# Side-chain edits in a minibinder for a methionine synthase activation domain

The target is the vitamin B12 dependent methionine synthase activation domain protein.

Target sequence: MERNFVNSIDIDKKEVLRYLEYNGQHIDEKLDYIIDECIKITKEKINPRYTLGVYSILKEKIDNSYQIKFKDSNISIKSKDLCKLLDSCRQCIVLSTTLGIDIEKQIKINSYSNLTKSIIIDACATTAIEEFCDILQRNIEEKLRKEGKYITNRYSPGYGDLPIHINEDIINLLNTSKKIGLTITKDKIMIPRKSVIAIIGITENKKTYKQKSCLECSNYNTCKYKKEGDNYGCKRIHKK

Starting binder sequence: MESEEEAEELAREILKLLKKKGKDTPEEVGRVKRLYFAALLGLAGDEEEREEAKEAYELLKEYKERLKQ

Structure prediction before any mutation:
């Protein structure tokens, strides 16, 4: 049915430290051991699951407003940033991912008994969900390339001018509650919290298939998670 | 601030107070956790790192005082 991605998800300690806002401070043997322990706990408690759909899209400009409409559905998304991302695309992938509820329980349980472990496990889980998305994106890219197709970067609701309420529309569209146990509160908080919803464009235009780096990010100067040079530290696009 | 236990106790106090006042947003909780972790990182280090830990601990104390207003 679904692949077991736990063995494929590499929780890179350098990425964990980056999410902890590590700035080169000394890490003694006690703390280093705790980080390794938290990585192990995280790998034991995550249950990575995903679902996706492929949709034909129409791009419309109405009264200086830019929107994307999904064919054969009620979804219409007003976003200039998303329209720019999908400029050369006739289709998109709507991707939903989650690590499940067990890791969230671990973060909460440790908040009462060991705040350091709670913080580190949280960073480990963030590293894990981002790596899971990267794995899925690479797999999708490989399959589409065999069909002469390319993909854009992924882009999530809540970044740039893409409204956060689109998460709820996608949850309903993909039936994520039933398929992967992903739902949303009335305050628009995803449950489980270690979950990602993203839109990825599909195009036949090779120019949109590019390596990205933090230097190209509009948030480069203010981003706490940036990487130097041609490296890429996150998948955010046009955060406001 | 002299020990990991002192920093942890202070951070827990602040988190409890945030929850009691209904101000435990992800942003505020995250700030407390980051300051606690910065204090923790510096305690095992050299003099410069210990000064950074002290600074983070003082910021936690200032945050607690501001929260009580």
């Amino acid at each position: 049915m679904e692949r077991n991605f736990v063995n494929s998800i590499d929780i890179d300690k350098k990425e964990v430290l980056r999410y902890l806002e590590y700035n080169g401070q000394h890490i003694d043997e006690k703390l280093d051991y705790i980080i390794d322990e938290c990585i192990k706990i995280t790998k034991e408690k995550i249950n990575p699951r995903y679902t996706l759909g492929v949709y034909s899209i129409l791009k419309e400009k109405i009264d200086n407003s830019y929107q994307i409409k999904f064919k054969d559905s009620n979804i219409s998304i007003k976003s200039k940033d998303l329209c720019k991302l999908l400029d050369s695309c006739r289709q998109c992938i709507v991707l939903s991912t989650t690590l499940g509820i067990d890791i969230e329980k671990q973060i909460k349980i440790n908040s009462y008994s060991n705040l350091t472990k709670s913080i580190i496990i949280d960073a480990c889980a963030t590293t894990a969900i981002e790596e899971f998305c990267d794995i899925l994106q690479r797999n999708i890219e490989e399959k589409l390339r065999k069909e002469g197709k390319y993909i854009t970067n992924r882009y999530s609701p809540g970044y740039g001018d893409l409204p956060i309420h689109i998460n709820e529309d996608i949850i309903n569209l993909l039936n994520t509650s039933k398929k992967i146990g992903l739902t949303i509160t009335k305050d628009k908080i995803m449950i489980p919290r270690k979950s990602v919803i993203a839109i990825i464009g599909i195009t036949e235009n090779k120019k949109t298939y590019k390596q990205k780096s933090c230097l190209e990010c509009s948030n480069y100067n203010t981003c706490k998670y940036k990487k130097e040079g041609d490296n890429y530290g996150c998948k955010r696009i046009h955060k406001k | 601030m002299e020990s990991e236990e002192e920093a942890e106790e202070l951070a827990r106090e602040i988190l409890k107070l945030l929850k009691k006042k209904g101000k435990d947003t992800p942003e505020e909780v995250g700030r407390v956790k980051r300051l606690y972790f910065a204090a923790l990182l510096g305690l095992a280090g050299d003099e410069e790192e210990r000064e950074e830990a002290k600074e983070a601990y003082e910021l936690l104390k200032e945050y607690k005082e501001r929260l009580k207003q």

All structures and binding outcomes described here are computational predictions, and none has been measured.

## 1. Mutant K16R

K16R replaces Lys16, a residue in the binder's first helix with no consistent target contact. Predicted binding is essentially unchanged, and the starting design remains the baseline. Arg16 also finds no partner, which probably explains why this charge-preserving edit matters little.

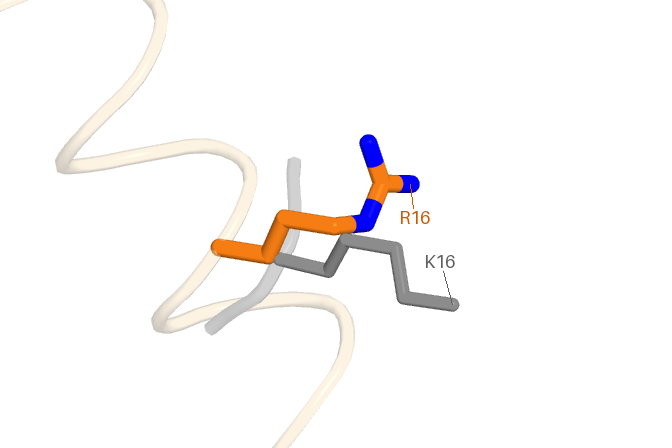
K16R, with no target residue near enough to draw; close-ups show old side chains in gray, new ones in orange and target residues in blue. Dashes in these pictures mark polar contacts in a single prediction; the description keeps to bonds found in a majority of the models.

## 2. Mutant Y36Q, F37Y, L41F

These edits fall in the binder's second helix. Tyr36 lies against target Leu115, Thr116 and Ile119 and hydrogen-bonds to Thr116. Phe37 meets target Leu20, Leu31, Ile119 and Ile120, while Leu41 touches target Gln25.

The modelled interaction gets much weaker, and the mutant is discarded. It cannot be placed reliably on the target. Removing one ring and adding a hydroxyl to another may suit this largely hydrophobic patch poorly, although no edit is isolated.

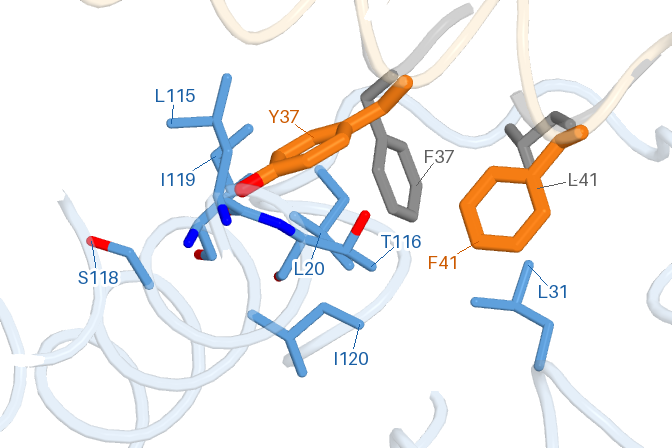
F37Y and L41F overlaid on the baseline pose, with target Leu20, Leu31, Ile119 and Ile120.

## 3. Mutant R34N, Y36I, E49T

Binder Arg34 forms a salt bridge with target Glu21, Tyr36 covers the patch around target Thr116, and Glu49, in the third helix, rests against target Gln25. Editing all three has a strongly negative predicted effect, so the baseline stays. No dependable pose emerges. Asparagine lacks arginine's charge and isoleucine lacks tyrosine's ring and hydroxyl, and either loss could contribute.

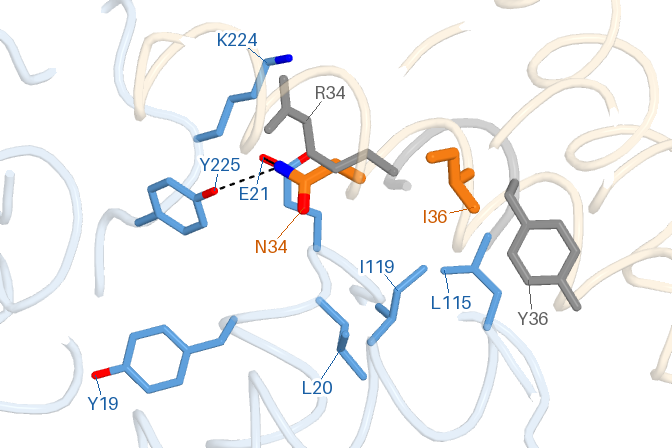
Y36I and R34N, with target Glu21, Leu115, Ile119 and Lys224.

## 4. Mutant E4G

E4G removes a side chain in the binder's first helix that only grazes target Lys30. The mutant performs about as well as the baseline in silico and is not adopted. Gly4 makes no lasting contact, and binder Leu15 loses touch with target Leu115. Glu4 apparently contributes little.

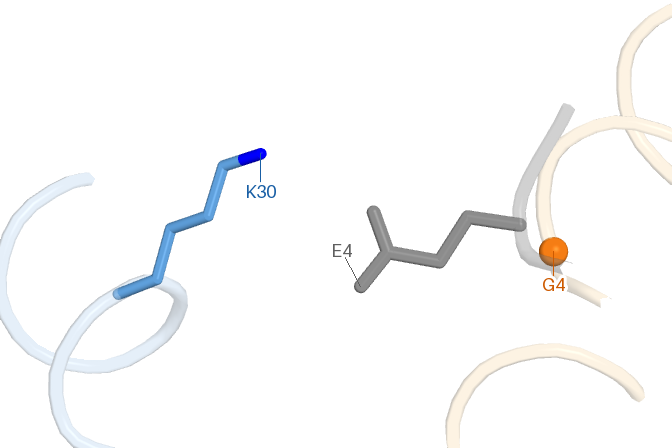
E4G beside target Lys30.

## 5. Mutant R12I, Y63M

Binder Arg12, in the first helix, hydrogen-bonds to the backbone of target Tyr112 and Ser113. Tyr63, in the third, has no regular partner on the target. The mutant is predicted to bind much more tightly and becomes the baseline.

Ile12 now lies against target Tyr112, as does binder Lys16, while Met63 makes no steady contact. Nonpolar packing may serve this loop better than hydrogen bonds that compete with water, though an indirect contribution from Y63M cannot be excluded.

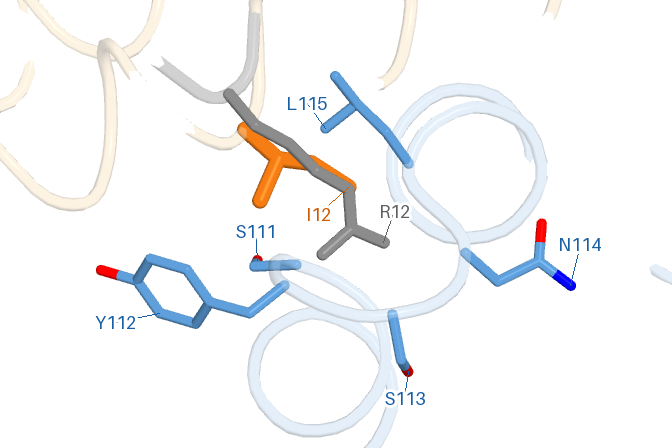
R12I beside the target stretch from Ser111 to Leu115.

## 6. Mutant K16R, L43F, A44D

Binder Lys16 now touches target Tyr112, Leu43 in the second helix has no stable contact, and Ala44 in the following loop brushes target His26. The combination is computed to be favorable, and all three edits enter the baseline.

Arg16 keeps the Tyr112 contact, Phe43 gains no partner, and Asp44 sits near the like-charged target Asp28. Arginine's flat guanidinium group may suit the tyrosine ring, a contact absent in mutant 1, but these contacts do not clearly explain the gain.

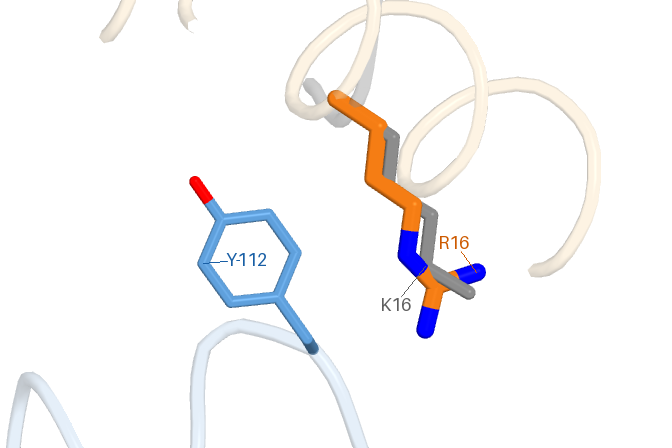
K16R beside target Tyr112.

## 7. Mutant R34N, E49L

In this baseline, binder Arg34 only skims target Glu21, and Glu49 leans on target Gln25. The mutant underperforms badly in silico and is set aside.

Neither new residue holds a contact. Binder Ile12 and Leu15 also lose target Leu115, and binder Leu41 loses Gln25. New contacts, including hydrogen bonds from binder Lys33 to target Ser111 and Ser118, suggest a shifted fit that fails to compensate.

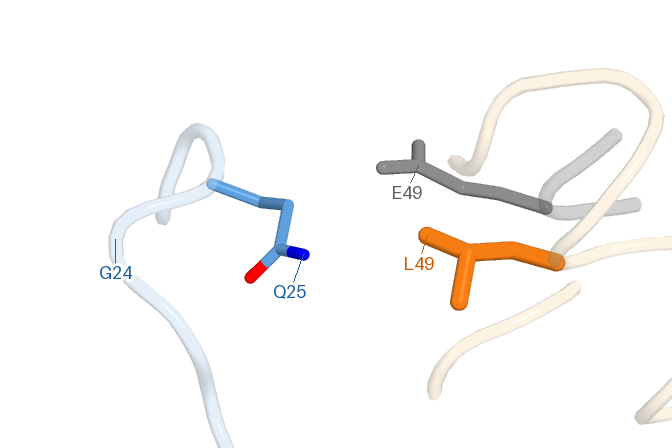
E49L beside target Gly24 and Gln25.

## 8. Mutant I12F, L41F, E49W

Aromatic rings replace binder Ile12, which touches target Tyr112 and Leu115, and binder Leu41 and Glu49, which both meet target Gln25. Predicted binding is far weaker, and none of the edits is kept.

Yet each ring reaches more of the target: Phe12 spans Tyr112 to Leu115, Phe41 adds Leu20, Tyr22 and Leu31, and Trp49 adds Asn23. Binder Arg16, however, loses Tyr112. The added bulk may disturb the fit, so broader contact need not be better.

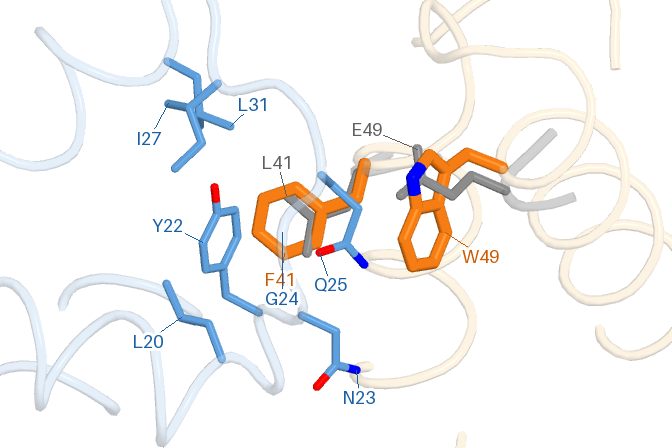
L41F and E49W, with target Leu20, Tyr22, Asn23, Gln25 and Leu31.

## 9. Mutant I12K, F37G, E49D

Binder Ile12 sits against target Tyr112 and Leu115, Phe37 against target Leu20, Ile119 and Ile120, and Glu49 against target Gln25. The edits are computed to be highly unfavorable and are dropped. The binding pose becomes uncertain. Glycine probably leaves a cavity and loosens the helix, while lysine brings charge to a nonpolar contact, but their shares are unknown.

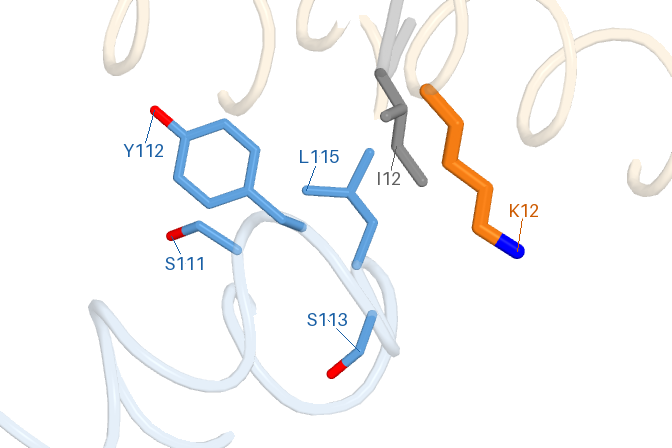
I12K, with target Ser111, Tyr112, Ser113 and Leu115.

## 10. Mutant R16E, K19F, K33L

Binder Arg16 rests on target Tyr112, which Lys19 just reaches. Lys33, in the second helix, lies along target Leu115 and Ile119. The modelled interaction weakens sharply, leaving the baseline in place. With no trustworthy pose the cause is unclear, though the loss of positive charge beside the tyrosine ring and near target Asp122 may matter.

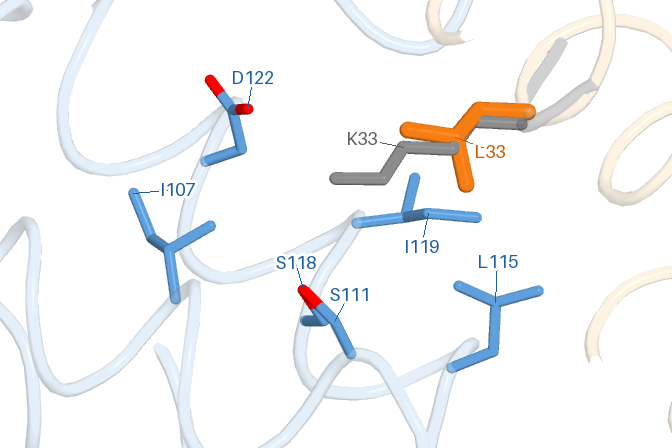
K33L overlaid on the baseline pose, with target Leu115, Ser118, Ile119 and Asp122.

## 11. Mutant E8Y, L40Q

Binder Glu8 touches target Leu115 and hydrogen-bonds to its backbone, while binder Leu40 contacts target Thr116. The predicted effect is severely negative, and both edits are rejected. The mutant has no well-defined placement. Tyrosine may be unable to reproduce the backbone bond, and glutamine may be too polar for leucine's site.

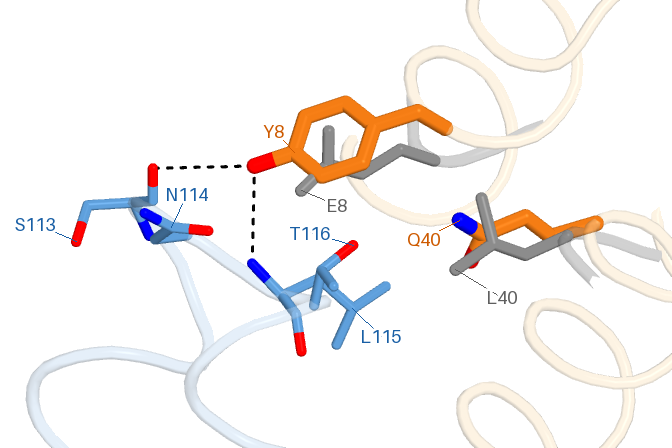
E8Y and L40Q beside target Ser113 to Thr116.

## 12. Mutant K33R

K33R alters a binder lysine that runs alongside target Leu115 and Ile119. The mutant outperforms the baseline in silico and replaces it.

Arg33 keeps the Ile119 contact, lies against target Ser118, hydrogen-bonds to both its side chain and backbone, and forms a salt bridge with target Asp122. This lone edit can take the credit, probably because arginine's long reach and multiple donors engage several neighboring acceptors at once.

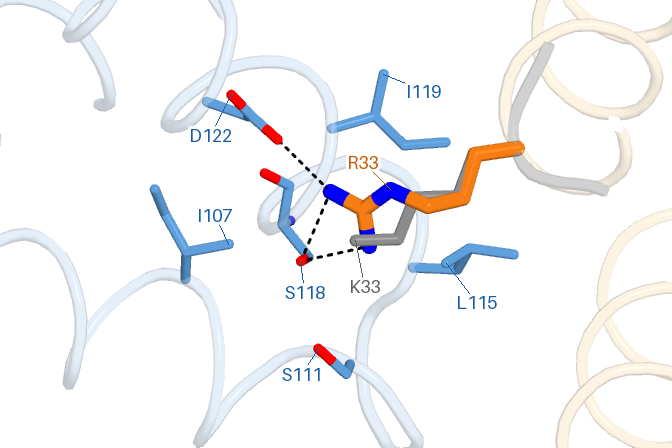
K33R, with target Leu115, Ser118, Ile119 and Asp122.

## 13. Mutant R33Q, E49N

Neutral amides replace binder Arg33, which engages target Ser118, Ile119 and Asp122, and binder Glu49, which touches target Gln25. This mutant is predicted to bind far more weakly and is not retained. Gln33 keeps only Ile119, and Asn49 scarcely reaches Gln25. Losing the salt bridge and hydrogen bonds is a likely cause, though E49N may contribute.

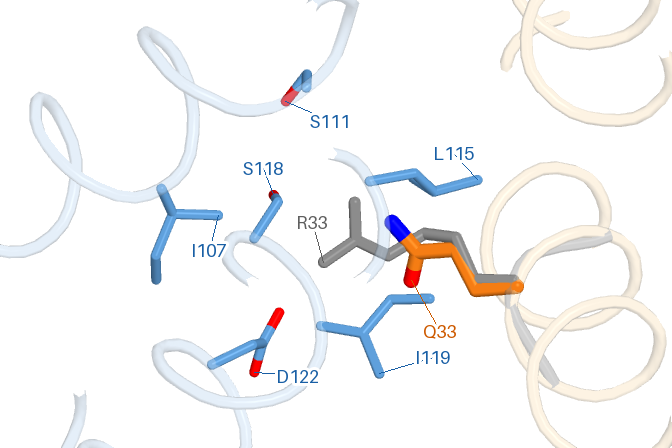
R33Q, with target Ser118, Ile119 and Asp122.

## 14. Mutant R34I, E49L

Here binder Arg34 forms a salt bridge with target Glu21, while also lying near the positive target Lys224. Binder Glu49 meets target Gln25. The computed outcome is very unfavorable, so the baseline stands.

Ile34 and Leu49 still touch Glu21 and Gln25, respectively, but the salt bridge disappears and binder Leu41 loses target Tyr22. Nonpolar contact seems a poor substitute beside these polar loop residues.

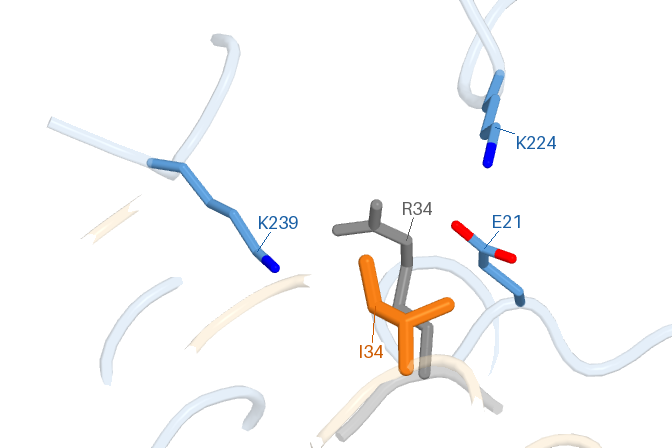
R34I, with target Glu21, Lys224 and Lys239.

## 15. Mutant K19F

Binder Lys19, in the first helix, makes only glancing contact with target Tyr112. With K19F the modelled interaction gets weaker, and the edit is not kept. Phe19 is equally marginal to Tyr112, and binder Arg34 no longer nestles against target Glu21. The ring appears to gain nothing, but the local contacts do not explain the decline.

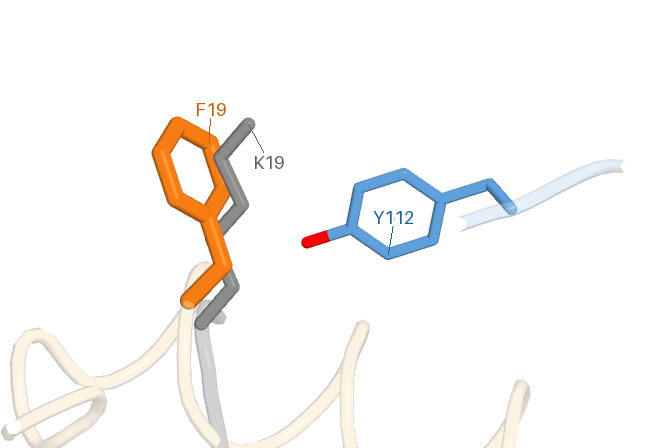
K19F beside target Tyr112.

## What the predictions favor

The best design is mutant 12, which carries R12I, K16R, K33R, L43F, A44D and Y63M and is predicted to bind much more tightly than the starting binder.

Final binder sequence: MESEEEAEELAIEILRLLKKKGKDTPEEVGRVRRLYFAALLGFDGDEEEREEAKEAYELLKEMKERLKQ

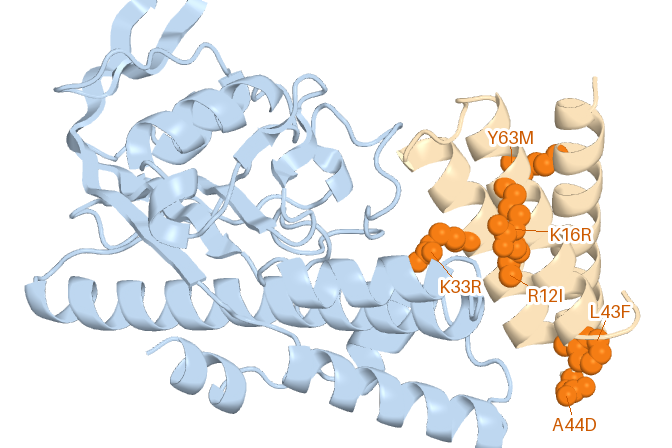
The final complex, with the target in pale blue, the binder in pale orange and side chains that differ from the start as orange spheres.

The predictions favor a hydrophobic center: binder Tyr36, Phe37 and Leu40 covering target Leu20, Leu115, Thr116, Ile119 and Ile120. From the first helix, compact Ile12 and Leu15 meet target Leu115, Glu8 bonds to its backbone, and Ile12 and Arg16 lie against target Tyr112.

Around this center, the best-supported choice is arginine at binder position 33, facing target Ser118 and Asp122. The models also favor keeping binder Arg34 opposite target Glu21, and Leu41 and Glu49 beside target Gln25. Every mutant lacking Glu49 fares far worse in silico, although that position is never edited alone.

The predictions argue against phenylalanine at binder position 19 and, on the evidence of combined edits, against stripping the central rings, making Leu40 polar, neutralizing Arg33 or Arg34, or loading positions 12, 41 and 49 with aromatic bulk.